A phenylalanine in a loop near the start of the target chain lies against the binder's first helix, marking a site of hydrophobic side chains and strands with backbone available for pairing. The target is a mammalian Ig-like domain-containing protein, and the binder is a 92-residue minibinder. Every structure here is a prediction, and every change in binding is a model's judgement of that structure, not a measurement.

Target sequence: NAGVTQTPKFHILETGQNTTLRCAQDMNHDSMYWYRQDLGHGLRLIRYSAGAGVTEKRDVPDGYRVSRSNTENFSLTLESATPSQTSVYFCASS

Starting binder: LSDLSQYSLEELRFMLRILRAMRLYFEGKLGPADEKFGPYKGPRIDGPIIRLPPHPEDEKDKNKTPKERAIDFLKALEREYEREIERKERAQ

Predicted complex (target, then binder):
Amino acid sequence: NAGVTQTPKFHILETGQNTTLRCAQDMNHDSMYWYRQDLGHGLRLIRYSAGAGVTEKRDVPDGYRVSRSNTENFSLTLESATPSQTSVYFCASS
Amino acid sequence: LSDLSQYSLEELRFMLRILRAMRLYFEGKLGPADEKFGPYKGPRIDGPIIRLPPHPEDEKDKNKTPKERAIDFLKALEREYEREIERKERAQ
């Protein structure tokens, strides 16, 4: 466990594109999260996974899909993004 | 009402460094020191992507590229983080 290594890898995405954001962690954390940051709203949780293969099945926001394929990886797919999905997206684990 | 109040100073400072690095990257000003985020013991955070739709009703959109709009958006977010950090520092 050497801690978290961040490198900036930044993209600008246009409306109507399907895009998958990927998050990887090697800290063996069970929980992983995707957040968005918007002016005047702070960080807002979009999706959550409590462990490998575990994702919410109901009551999730439209336009986002997730995959928790293993402990290390939690991905967020933005489907046919709309203006309301304009944001900065963050992944976290704990 | 800012959800930022629920985060620690350490978390806020880390997030601000990421947002600044993203802005500097788009401005073409990112240097080696700015690419380093230092040790951080909280949750791992990757924040890679801004999705910026065209604004169909605003002449301002006609005069700005997607990159320029992203830079403006990031600057606004940075100011929100800076304000919350300052508030917490005063409360200590």

At the start, the binder's first helix rests on target F10 and F90, its strand pairs with target H11 and Y89, and its second helix covers target Q37, L39 and V88. Each design makes one or two swaps in the working design, the best binder so far, and is compared with it.

## Design 1: positions 37 and 76

F37→Y + A76→G leaves predicted affinity about the same. Binder F37, in a loop, has no consistent contact, and tyrosine only grazes target F10. In the second helix, removing the alanine methyl loosens contact with target L39. Neither swap is kept.

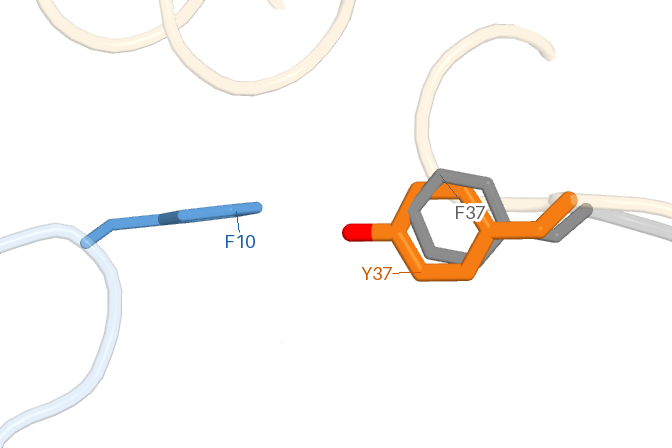
F37→Y near target F10, with the old binder laid onto the new pose, the old side chain gray, the new one orange and the target blue. Dashes in these pictures mark polar contacts in a single prediction; the description keeps to bonds found in a majority of the models.

## Design 2: position 48

With P48→G, predicted affinity is higher. The proline, just before the binder's strand, only brushes target K9, F10 and Y89. Glycine forms a backbone hydrogen bond with target Y89, and nearby binder D46 gains a salt bridge to target K9. Proline is rigid and lacks an amide hydrogen, so replacing it probably lets the loop settle and pair. This becomes the working design.

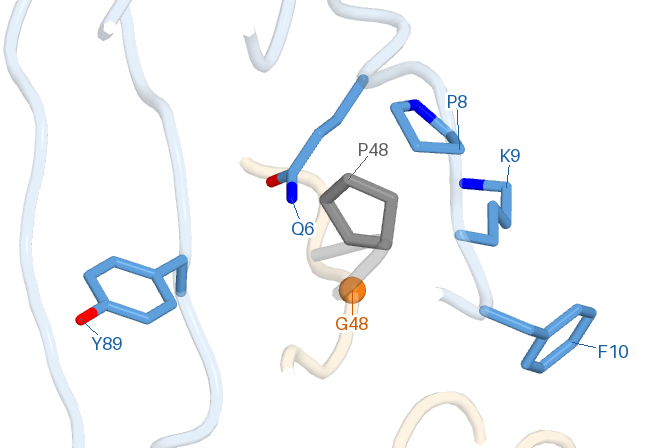
P48→G with target Q6, P8, K9, F10 and Y89.

## Design 3: position 52

L52→G makes no real difference to predicted affinity. This strand residue loses its packing against target L13 and A81 but keeps its backbone hydrogen bond to target T86, suggesting that the side chain is dispensable in this pose. The working design retains leucine.

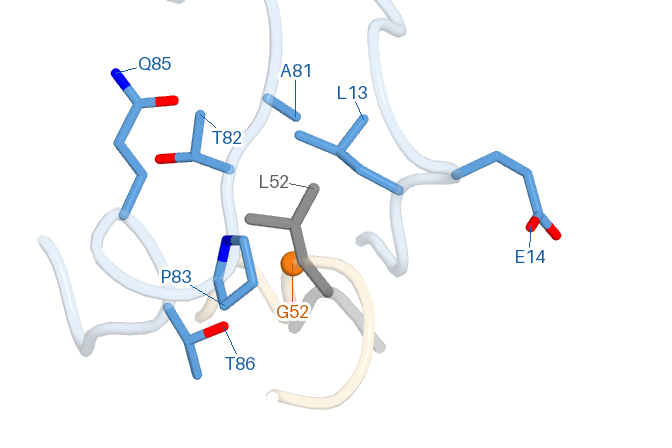
L52→G with target L13, A81 and T86 among the surrounding residues.

## Design 4: position 22

M22→F is far less likely to bind, by the model. The methionine reaches from the first helix to target F10 and V88, whereas phenylalanine yields no reliable pose. A rigid ring may not fit where a flexible chain does, though there are no dependable contacts to confirm this. Methionine stays.

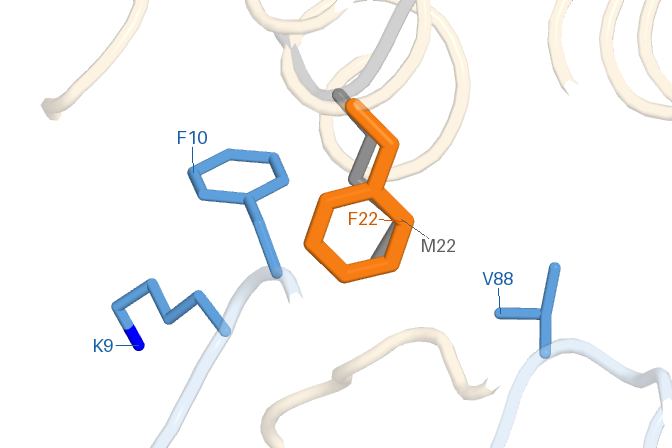
M22→F with target K9, F10 and V88.

## Design 5: position 47

Predicted affinity is lower with G47→Q. The loop glycine lightly touches target Q6, K9, Y89 and F90, and glutamine adds only glancing contacts. The pose shifts, and neighbouring binder D46 loses its hold on target T5 and Q6. There seems to be little room for this side chain, and the swap is dropped.

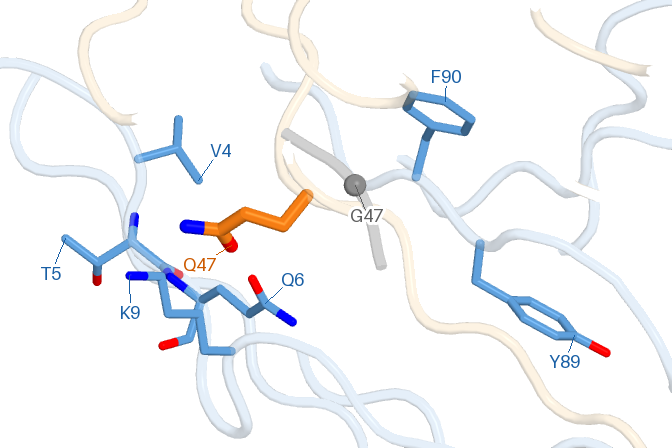
G47→Q with target V4, T5, Q6, K9, Y89 and F90.

## Design 6: position 52

L52→T leaves predicted affinity essentially level. Leucine's packing on target L13 and A81 and its backbone bond to T86 give way to a faint touch on T86. As with glycine, a smaller residue appears tolerable. The working design is unchanged.

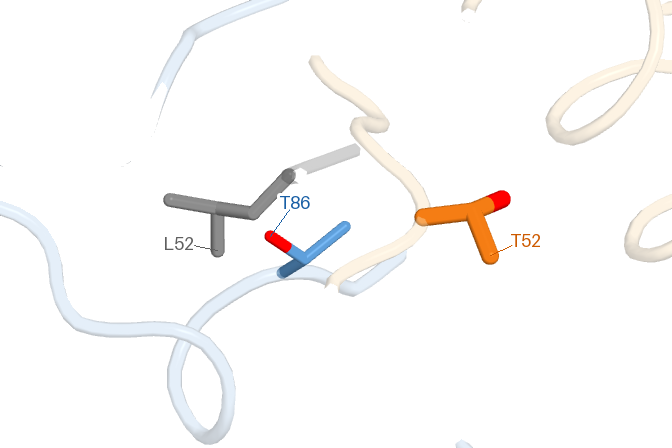
L52→T beside target T86, with the old binder laid onto the new pose.

## Design 7: positions 22 and 77

The model rates M22→L + L77→T less likely to bind. Binder M22 normally meets target F10 and V88, while L77, in the second helix, covers target Q37, D38, L39 and V88. No trustworthy pose emerges after the swaps. Leucine branches where methionine is slender, and threonine is small, polar and poorly suited to helices, so either could be responsible. Both are discarded.

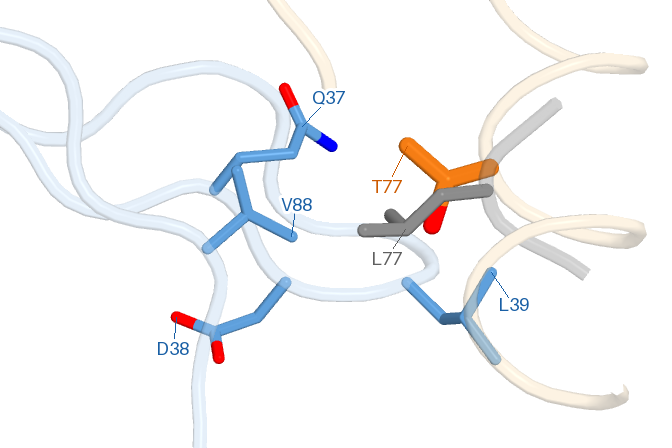
L77→T with target Q37, D38, L39 and V88.

## Design 8: position 50

After I50→S, predicted affinity is about unchanged. The strand isoleucine packs against target L13, L21, L78 and Y89 and pairs with the backbone of S87. Serine holds no lasting contact, the pose moves, and binder L30 reaches target F10. The contacts do not explain why so much loss costs so little. Isoleucine is retained.

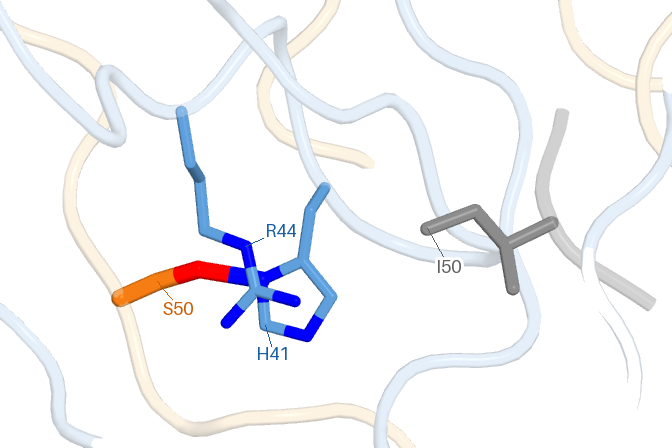
I50→S with target H41 and R44, the old binder laid onto the new pose.

## Design 9: position 4

L4→H gives higher predicted affinity. Leucine in the binder's opening loop skims target Q37, and histidine also skims target H41 and G42. A polar ring may suit this polar edge better, although such light contacts hardly account for the gain. H4 joins the working design.

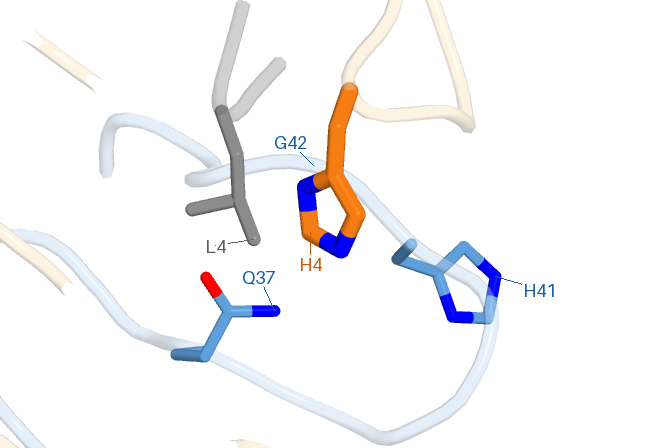
L4→H with target Q37, H41 and G42.

## Design 10: position 51

By the model, R51→L is more likely to bind. The strand arginine pairs with the backbone of target H11 and L13 and rests on T86, while leucine rests on target S87. Binder R44 gains packing on target V4, and binder A70 on target I12. Arginine has no salt bridge here, so an uncharged side chain may be easier to bury. L51 is carried forward.

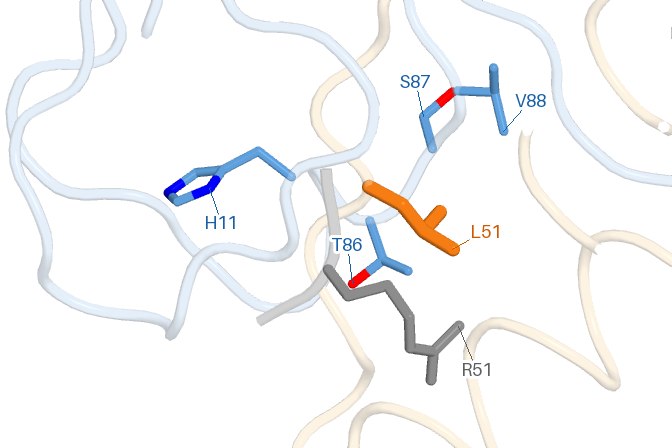
R51→L with target H11, T86, S87 and V88.

## Design 11: positions 50 and 77

I50→L + L77→F has lower predicted affinity. Binder position 50 keeps target L13 and L21, adding H11, L78, Y89 and a backbone bond with S87. Phenylalanine at 77 adds target D38 to the Q37, L39 and V88 that leucine covers. Binder R44 loses target V4. Wider contact need not mean better fit, and the loss cannot be assigned to either swap. Neither is adopted.

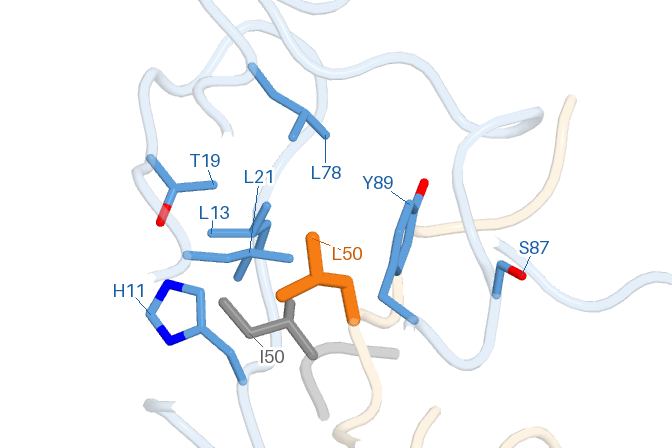
I50→L with target H11, L13, L21, L78, S87 and Y89 among the residues shown.

## Design 12: positions 49 and 80

Predicted affinity is higher for I49→V + E80→Q. In the binder's strand, isoleucine pairs with target H11 and packs on V88 and Y89. Valine instead pairs with target Y89 and nestles against P8, L13 and L21, while binder G48 gains a backbone bond with target F10.

In the second helix, glutamine gives up glutamate's packing on target L39 but hydrogen bonds to the backbone of H41 as well as G40. A better-seated strand or an amide that can both donate and accept hydrogen bonds could explain the gain. Both swaps enter the working design.

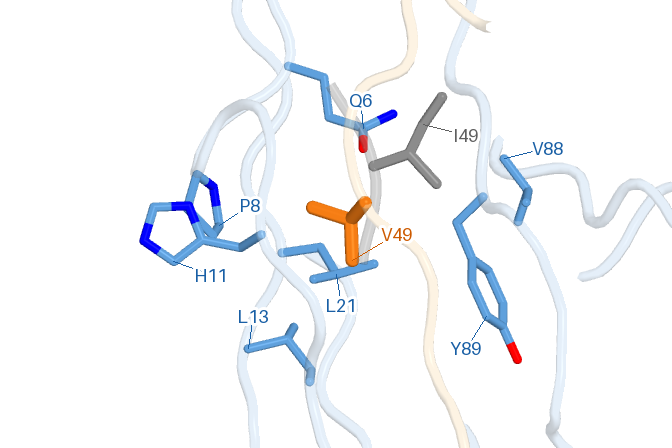
I49→V with target P8, H11, L13, L21, V88 and Y89 among its neighbours.

## Design 13: position 43

P43→L makes the binder far less likely to bind, by the model. The loop proline has no regular contact, whereas leucine reaches target Y33, Y35 and A92. Meanwhile, binder Y7, L19 and L30 lose target L43, F90 and F10, respectively. Proline may hold the loop in a shape that supports packing elsewhere, and it stays.

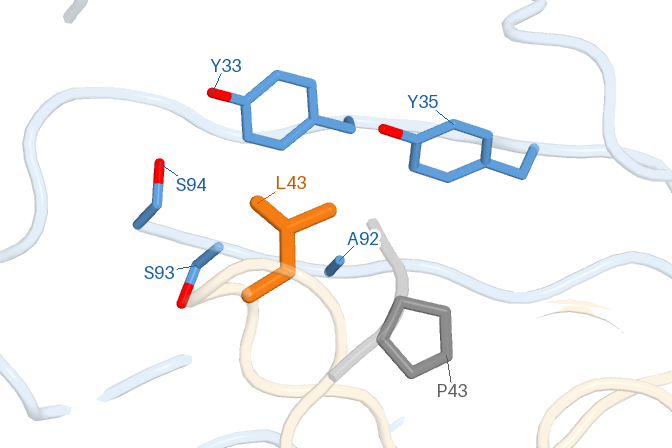
P43→L with target Y33, Y35, A92, S93 and S94, the old binder laid onto the new pose.

## Design 14: position 52

With L52→Y, predicted affinity is lower. Leucine now packs on target I12 and pairs with the backbone of L13 and T15. Tyrosine trades these for contacts around target E14, T15 and A81 to P83, with hydrogen bonds to T82 and T86. Binder M15 and L19 also lose target L43 and F90. Smaller residues were tolerated earlier, so the ring's bulk may pull the strand out of place. The swap is set aside.

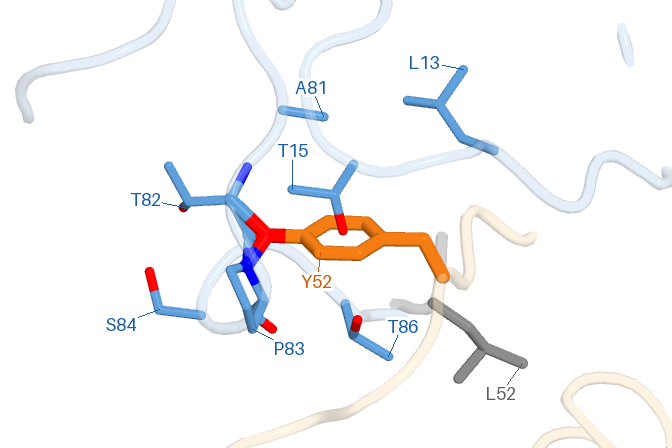
L52→Y with target L13, T15, A81, T82, P83, S84 and T86.

## Design 15: position 19

The model finds L19→P less likely to bind. Leucine in the first helix packs on target F90, while proline only brushes target Q37. Binder D46 also loses hydrogen bonds to target Q6 and C91. Proline probably distorts the helix as well as removing a hydrophobic contact, and leucine remains.

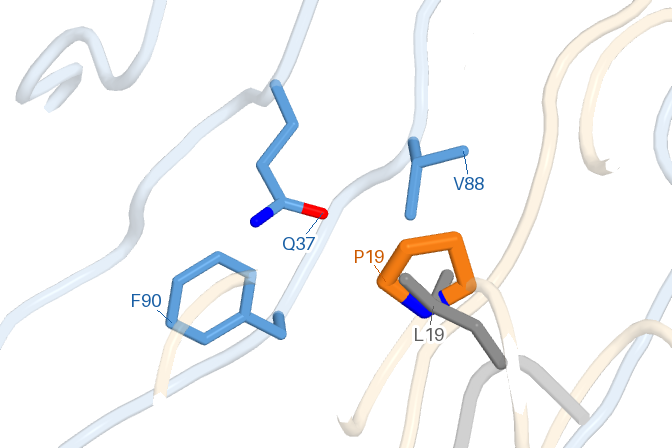
L19→P with target Q37, V88 and F90.

## Design 16: position 46

D46→F brings lower predicted affinity. The loop aspartate packs on target V4, T5 and Q6, hydrogen bonds with Q6 and C91, and forms a salt bridge with K9. Phenylalanine keeps only the V4 packing and the C91 backbone bond, and binder G47 and G48 lose their bonds to target K9, F10 and H11. The carboxylate seems to anchor the whole loop, so it stays.

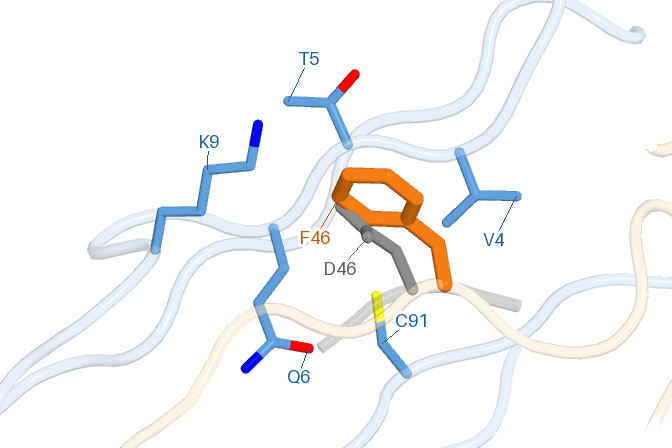
D46→F with target V4, T5, Q6, K9 and C91.

## What the target wants

The best binder is design 12, which carries L4→H + P48→G + I49→V + R51→L + E80→Q. Its predicted affinity is far higher than the starting binder's, and the model is confident in its interface.

Final binder: LSDHSQYSLEELRFMLRILRAMRLYFEGKLGPADEKFGPYKGPRIDGGVILLPPHPEDEKDKNKTPKERAIDFLKALERQYEREIERKERAQ

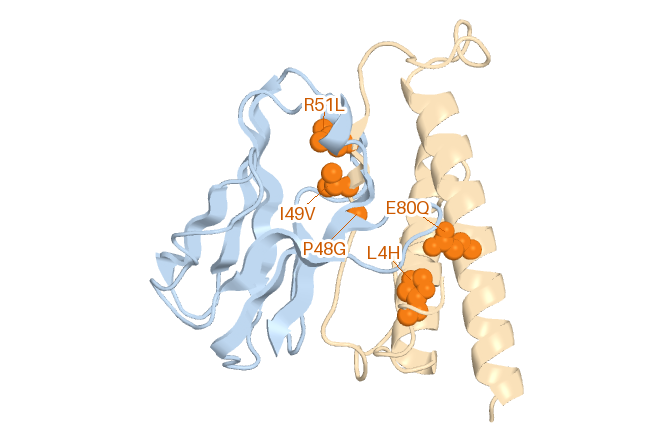
The whole final complex, with the target pale blue, the binder pale orange and the side chains that differ from the start as orange spheres.

The predictions favor a binder that pairs its backbone with both sides of the site, around target F10 to T15 and S87 to S93. Binder position 46 suits an aspartate facing target Q6 and K9, followed by glycines at 47 and 48. The strand does well with valine at 49 and leucine at 51, both against target L13.

Around this core, the predictions favor hydrophobic helix faces, with binder L19 on target F90, M22 on target F10, and L77 on target L39 and V88. Polar H4 and Q80 fit the edge formed by target Q37 to G42, though Q80 was tested only alongside V49.

The model disfavors aromatic rings at binder positions 22, 46 and 52, glutamine at 47, proline at 19 and replacing P43 with leucine. Above all, it gives little reward for new contacts that displace the existing backbone pairing and helix packing.